# Side-chain substitutions in a nanobody against a DUF2508 protein

The target was a DUF2508 domain-containing protein from Syntrophomonas.

Target sequence: MKICATIWDWACNYLVLKEDDESKKEVSLEDMLQDAHREVQEAENLFARVEDEEMIDYAILNLQAAEKRYNYLLKIMKEQGKAEESLES

Starting nanobody, numbered sequentially along the chain: DVQLQASGGGSVQAGGSLRLSCVASQNIYSMTTLGWYRQVPGSQRERVALISSRVVSYAGSVEGRFTISRDNAKNSIYLQMNNLKPEDSAVYYCRADLYGTYWGQGTQVTVSS

In silico complex, binder last:
Amino acid sequence: MKICATIWDWACNYLVLKEDDESKKEVSLEDMLQDAHREVQEAENLFARVEDEEMIDYAILNLQAAEKRYNYLLKIMKEQGKAEESLES
Amino acid sequence: DVQLQASGGGSVQAGGSLRLSCVASQNIYSMTTLGWYRQVPGSQRERVALISSRVVSYAGSVEGRFTISRDNAKNSIYLQMNNLKPEDSAVYYCRADLYGTYWGQGTQVTVSS
Repeated sequence: MKICATIWDWACNYLVLKEDDESKKEVSLEDMLQDAHREVQEAENLFARVEDEEMIDYAILNLQAAEKRYNYLLKIMKEQGKAEESLES
Repeated sequence: DVQLQASGGGSVQAGGSLRLSCVASQNIYSMTTLGWYRQVPGSQRERVALISSRVVSYAGSVEGRFTISRDNAKNSIYLQMNNLKPEDSAVYYCRADLYGTYWGQGTQVTVSS
């Protein structure tokens, strides 16, 4: 019975089966989430400091985009954590 | 659609205070940005205060005198306006962003010297 063929083939390939090409660098979901969080903080700083009327609408849209990316990655990270817990049990 | 109903405007003397309220027809904690703009006749609407989930932003002319807040349980945002000046006289509009930008009808604020 193949453990890796059930639900999370990419997780099995990454975690159980060693990466088959060390020349490839994977950007972890945690790294992407950290970058997205930093981008939210930068967008918040712009939002708080903007004075130029034309830049206010940009600041609003920029913050919305950064928050949506962060929230999406956070959701994916939680779903991946549940799948990994199911494999361990 | 989101409907926004602003209230609390009126006439006050310079130095006075007013509190504006804006009630949304939908749940506001799903909205990304809420706030207040104002407009005098012949000019474009200008930002007074904006609030996101964690951050507030004020126009320089009102910083230290005005405070924006949100009450998600009441689907409301507020603008506390202290130390009012004649140049604060305008129609005040609430703004919300959810699938687009929505505006209230406005409430008049008049500050006499």

All structures and binding effects described here were computed, and none was measured.

## 1. R54S and R95I

The R54S/R95I mutant was predicted to bind less well than its parent, the starting design. Binder R54 in CDR2 had formed a salt bridge with target E44, and R95 in CDR3 another with target D57. The mutant had no reliable pose. Losing positive charge opposite an acidic surface was a plausible cause, though the two substitutions could not be separated.

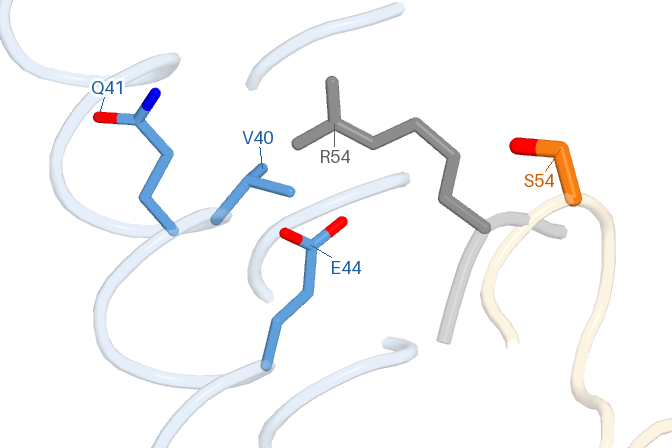
R54S near target V40, Q41 and E44, with the old side chain gray, the new one orange and target residues blue. Here and below, any dashes link polar atoms that lie close in one sampled model; the text follows the consensus of the predictions, so the two can differ.

## 2. V55T

V55T left predicted binding essentially as it was, and the parent was kept. In CDR2, V55 had rested against target E44, F47 and A48. Threonine, similar in shape but more polar, kept E44 and F47, while binder S57 took up the contact with A48. The site apparently tolerated a hydroxyl without profiting from it.

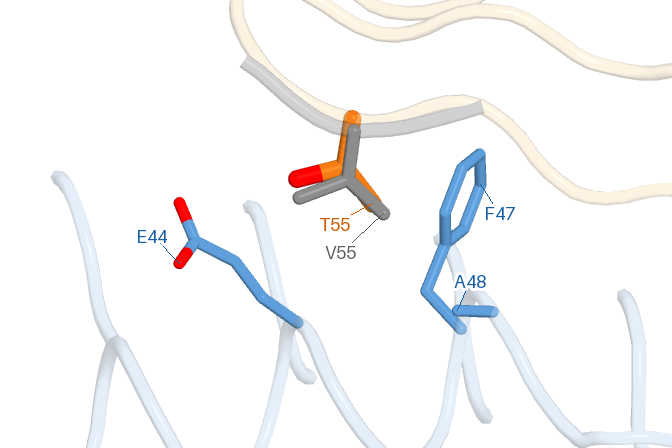
V55T with target E44, F47 and A48.

## 3. T33I and A59K

In the calculations, T33I with A59K raised affinity, and this mutant became the parent. Isoleucine in CDR1 met target F47 and I60 as threonine had, but with a wholly nonpolar side chain. In CDR2, A59 had lacked a steady contact, whereas lysine grazed the acidic target E51.

Binder R47 and G60 gained backbone hydrogen bonds to target E53 and E51, respectively, and binder D97 gained a hydrogen bond to target Q64. The salt bridge from binder R95 to target D57 was lost. Better hydrophobic matching and the added charge could each have helped.

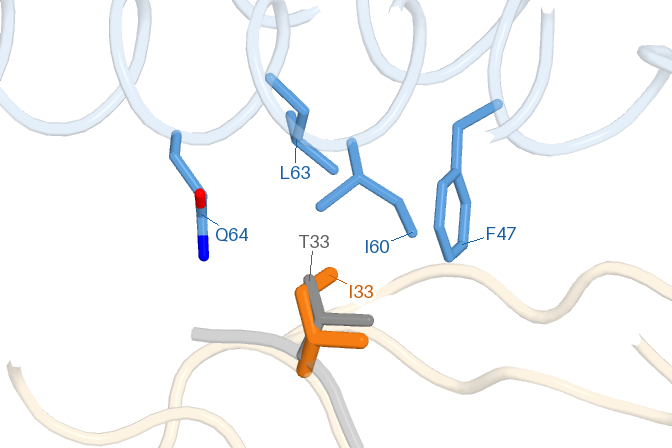
T33I with target F47, I60, L63 and Q64.

## 4. I51P

With I51P, the nanobody was modelled as binding far more loosely than the parent. Both isoleucine and proline only brushed target F47 from this CDR2 position. Elsewhere, binder T32 lost its hydrogen bond to target Q64, I33 lost target F47, and L50 lost target I60, although binder R47 gained a salt bridge with target E53. Proline restricts the backbone and lacks an amide hydrogen, so it may have distorted the strand supporting CDR2.

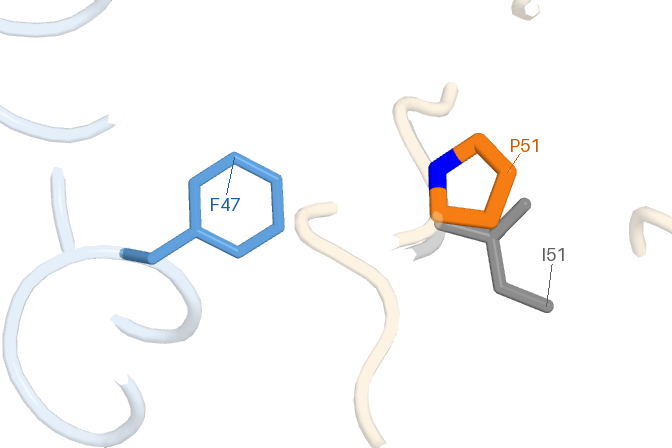
I51P beside target F47.

## 5. L50V and Y58H

Set against the parent, the L50V/Y58H mutant was a much weaker predicted binder. Both positions lay in CDR2, where L50 had packed against target F47 and I60, and Y58 had lightly touched target E51. No dependable pose emerged. The shorter valine may have fallen short of the hydrophobic patch, but a cost from Y58H could not be excluded.

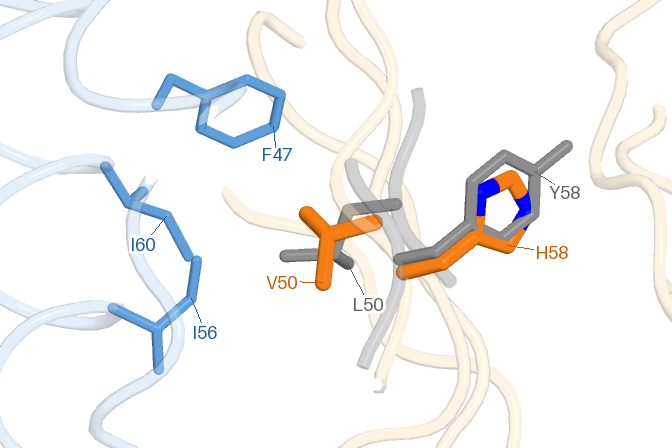
L50V and Y58H, with target F47, I56 and I60.

## 6. S52L and V56L

The S52L/V56L mutant behaved as an improved binder in the predictions and replaced the parent. In CDR2, S52 had contacted only target F47, whereas leucine also reached I60, L63 and Q64 on the neighbouring helix. Position 56 remained in slight contact with target F47 and A48.

The gain came even though binder T32 lost its hydrogen bond to target Q64, I33 its packing on target F47, and binder R47 its salt bridge with target E51. Covering more hydrophobic surface with L52 was the likeliest explanation, although that substitution was not tested alone.

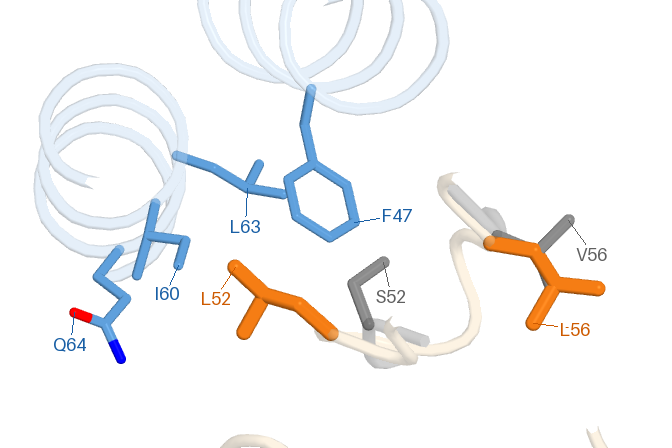
S52L and V56L, with target F47, I60, L63 and Q64.

## 7. I33W

I33W sharply reduced predicted binding. Tryptophan packed on target I60, as isoleucine had. Binder S57 gained contact with target A48, and binder E46 no longer sat close to the like-charged target E53. These changes did not explain the loss, but the large indole ring may have been hard to accommodate.

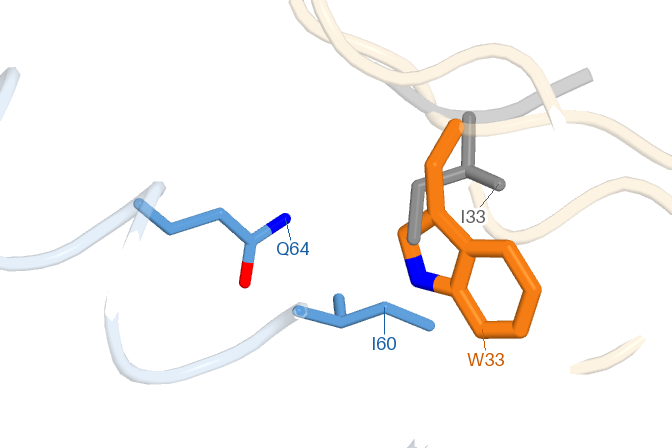
I33W with target I60 and Q64.

## 8. L50F

By computation, L50F lowered affinity greatly. Leucine had lain against target F47, and with phenylalanine the complex could not be placed with confidence. Since this was the only substitution, hydrophobicity alone was evidently insufficient at position 50. The site probably required leucine's size and shape.

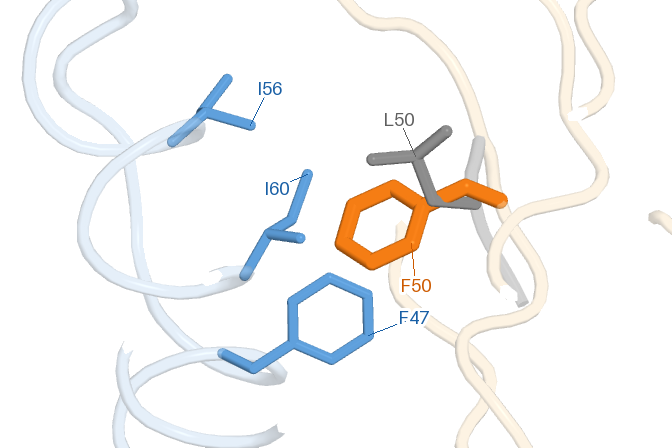
L50F laid onto the parent's pose, with target F47, I56 and I60.

## 9. R95K

The R95K mutant was expected to hold the target far more loosely than the parent. Arginine had made only glancing contact with target D57 and I60, and lysine made no steady contact. Keeping the charge was therefore not enough. Arginine's reach or its guanidinium group may have mattered, but such faint contacts did not account for so large a drop.

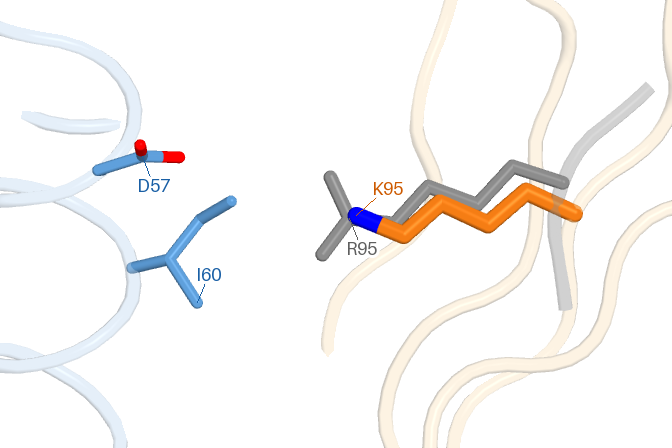
R95K with target D57 and I60.

## 10. T32N and L52R

Compared with the parent, T32N with L52R gave a much weaker binder in the model. In CDR1, asparagine lost the light touch of T32 on target Q64. Arginine at position 52 kept target F47 and L63 and formed a salt bridge with E67, but gave up I60 and Q64.

Binder S53 lost its hydrogen bond to target E67, while I33 gained packing on target F47 and Q64, and R95 regained its salt bridge with target D57. The new ion pairs may have been poor compensation for placing a charge on the hydrophobic patch, though T32N could also have contributed.

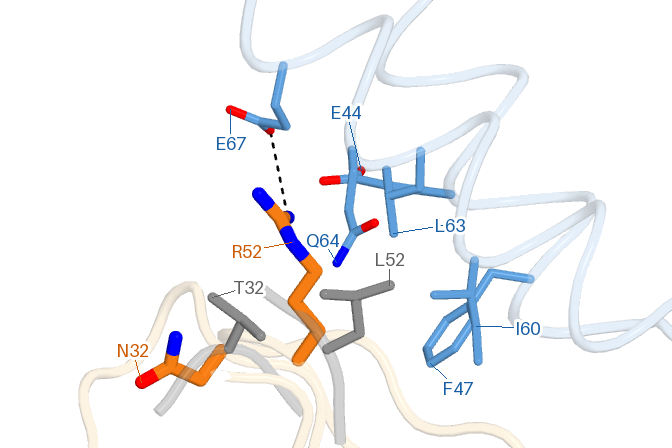
L52R and T32N, with target F47, I60, L63, Q64 and E67.

## 11. L50H and S53T

The L50H/S53T mutant was predicted to be a severely compromised binder. In the parent's CDR2, L50 had packed on target F47 and S53 had hydrogen-bonded to target E67. The mutant yielded no trustworthy pose. Threonine retained a hydroxyl, whereas histidine brought a polar ring to a hydrophobic site. Together with the earlier results at position 50, this made L50H the likelier cause.

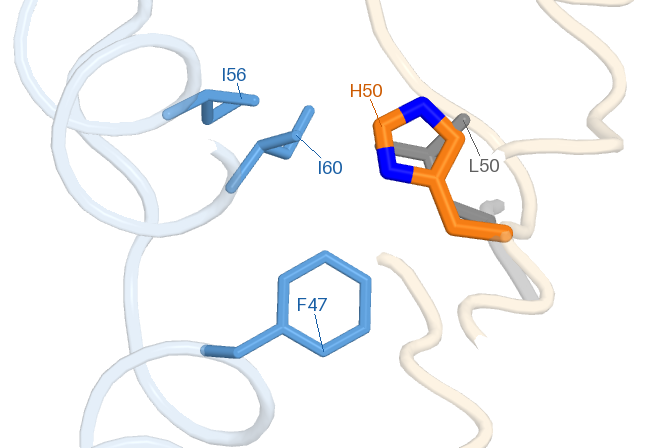
L50H with target F47, I56 and I60.

## 12. I33V

I33V boosted predicted binding, and the mutant was carried forward as the parent. Valine packed on target I60 just as isoleucine had, so the contacts did not explain the gain. Given the tryptophan result, a reasonable inference was that space here was limited and a compact nonpolar side chain fitted best.

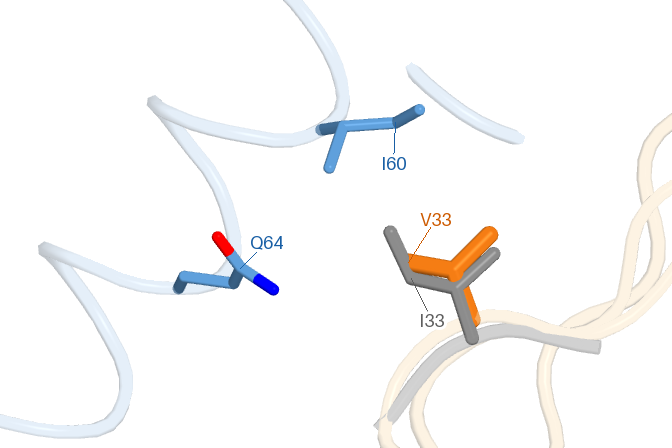
I33V with target I60 and Q64.

## 13. R95W

In the calculations, R95W cut affinity steeply. Arginine had skimmed target D57 and I60, while tryptophan skimmed only I60, and binder E46 lost its packing on target E53. A bulky neutral ring could not complement the aspartate. As lysine had also fared badly, the position seemed to depend on arginine specifically.

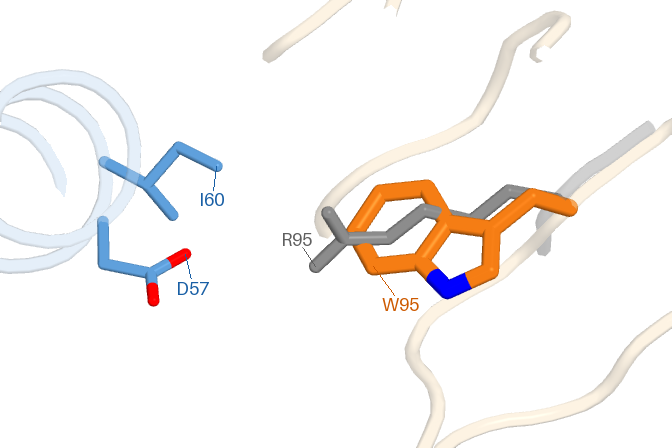
R95W with target D57 and I60.

## 14. T32I and I51L

With T32I and I51L, modelled binding was looser than the parent's. Isoleucine at position 32 turned a marginal contact with target Q64 into definite packing, while leucine at position 51 lost the faint contact with target F47. The added packing brought no net benefit. I51 may have helped to shape CDR2, as the proline mutant had suggested, but either substitution could have been responsible.

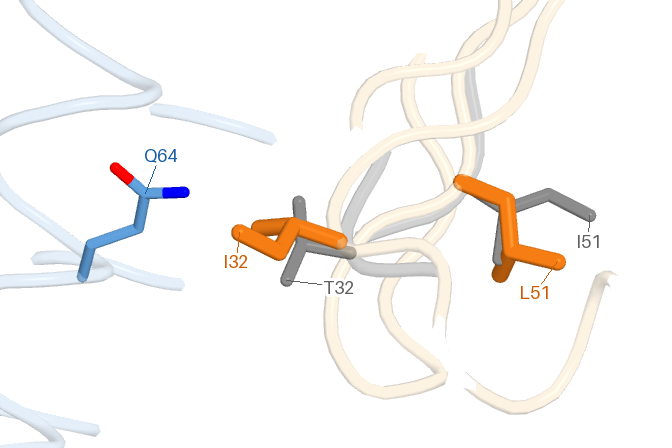
T32I and I51L, with target Q64.

## 15. V33Y and S57L

Relative to the parent, the V33Y/S57L mutant was a far weaker predicted binder. V33 had packed on target I60, while S57 in CDR2 had packed on target F47 and hydrogen-bonded to its backbone. No convincing pose was found. Tyrosine returned aromatic bulk to position 33 and leucine removed the serine hydroxyl, so both were plausible liabilities.

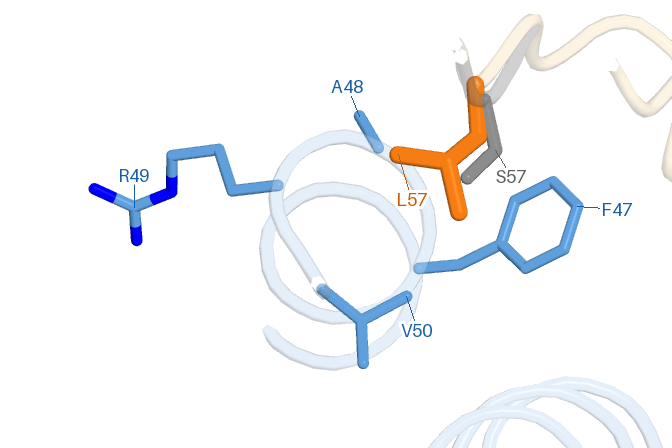
S57L laid onto the parent's pose, with target F47, A48, R49 and V50.

## 16. L52I and L56A

The L52I/L56A mutant behaved as a badly compromised binder in the model. Isoleucine kept target F47, I60 and L63 but lost Q64, and alanine, like L56, only grazed target F47 and A48.

In the framework, binder R47 lost its hydrogen bond to the backbone of target V50 and gained a salt bridge with target E53, from which binder E46 moved away. Binder M31 gained packing on target Q64 and E67. These scattered changes suggested a shifted pose, caused perhaps by isoleucine's branching nearer the backbone or by the lost bulk at position 56.

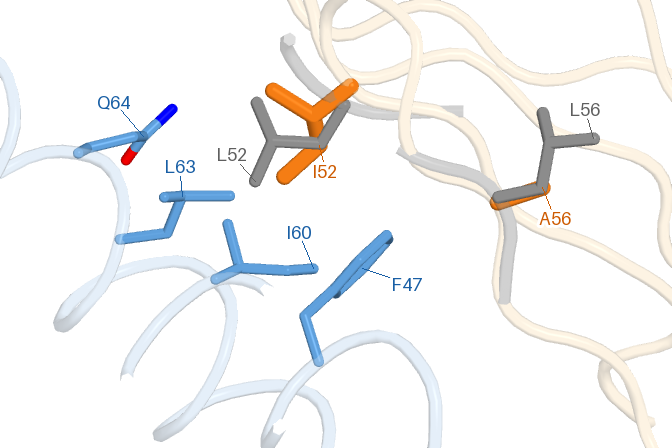
L52I and L56A, with target F47, I60, L63 and Q64.

## 17. G100R

G100R made no appreciable difference to predicted binding, so the parent stayed. Neither glycine nor arginine at this CDR3 position made steady contact with the target. Even against an acidic protein, extra positive charge seemed to offer little without a nearby partner.

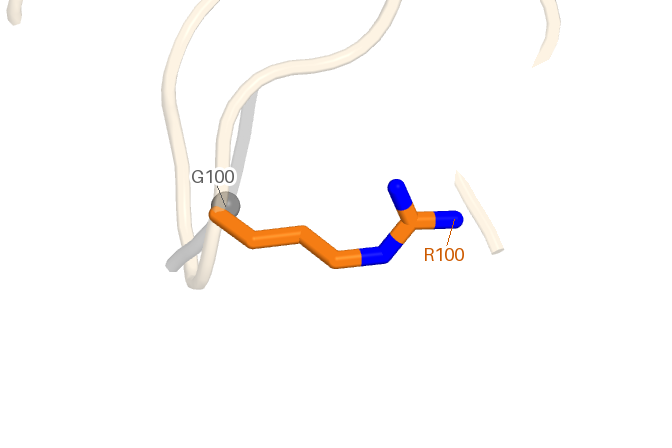
G100R, with no target residue close enough to be drawn.

## 18. L56M and S57G

Computed affinity fell heavily with L56M and S57G. Methionine kept the slight contact of L56 with target F47 and A48. Glycine only brushed those residues, giving up serine's packing on F47 and its hydrogen bond to that residue's backbone.

Binder R47 and G60 lost their backbone hydrogen bonds to target E53 and E51, and binder E46 lost its packing on E53, while binder M31 gained target Q64 and E67. Removing serine may have loosened the hold on the target's loop, although L56M was not tested separately.

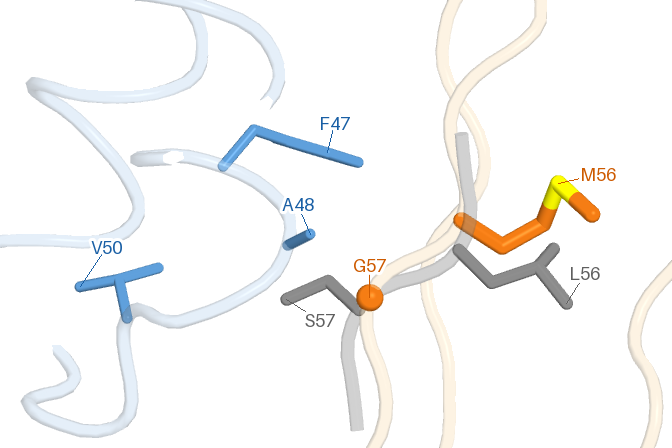
S57G and L56M, with target F47, A48 and V50.

## The final design and what the target favored

The best design was the parent established by mutant 12, carrying T33V, S52L, V56L and A59K relative to the start. It was predicted to bind far better than the starting nanobody, with moderate confidence in the modelled interface.

Final sequence: DVQLQASGGGSVQAGGSLRLSCVASQNIYSMTVLGWYRQVPGSQRERVALILSRVLSYKGSVEGRFTISRDNAKNSIYLQMNNLKPEDSAVYYCRADLYGTYWGQGTQVTVSS

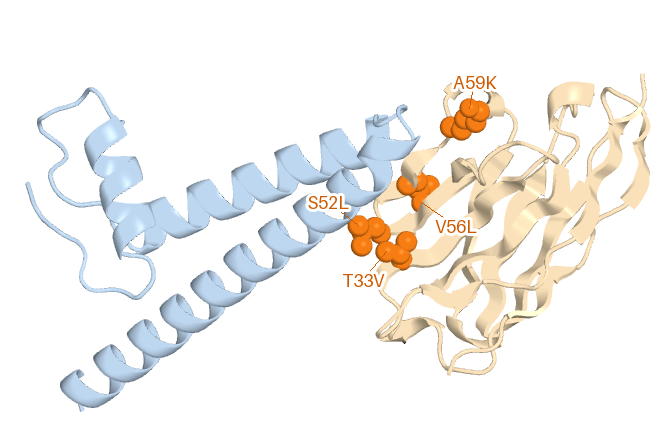
The final complex, with the target pale blue, the binder pale orange and side chains that differ from the start shown as orange spheres.

The predictions favored well-fitted aliphatic side chains over the helical patch formed by target F47, I60 and L63. On the binder, this meant leucine at positions 50 and 52 and a compact valine at 33. Position 55 accepted valine or threonine against target E44 and F47.

Around that patch, the favored design used small hydroxyl side chains, with binder S57 bonding to the backbone of target F47 and binder S53 to target E67. Binder R47 and G60 held the stretch from target V50 to E53 through hydrogen bonds involving the backbone. Arginine was preferred at binder position 95 despite its faint contacts.

The predictions argued against aromatic bulk at binder positions 33, 50 and 95 and against proline at 51. Less directly, they disfavored a charge at 52 and the loss of serine at 57. Additional salt bridges did not reliably improve predicted binding to this acidic target, and the best results came with a close hydrophobic fit.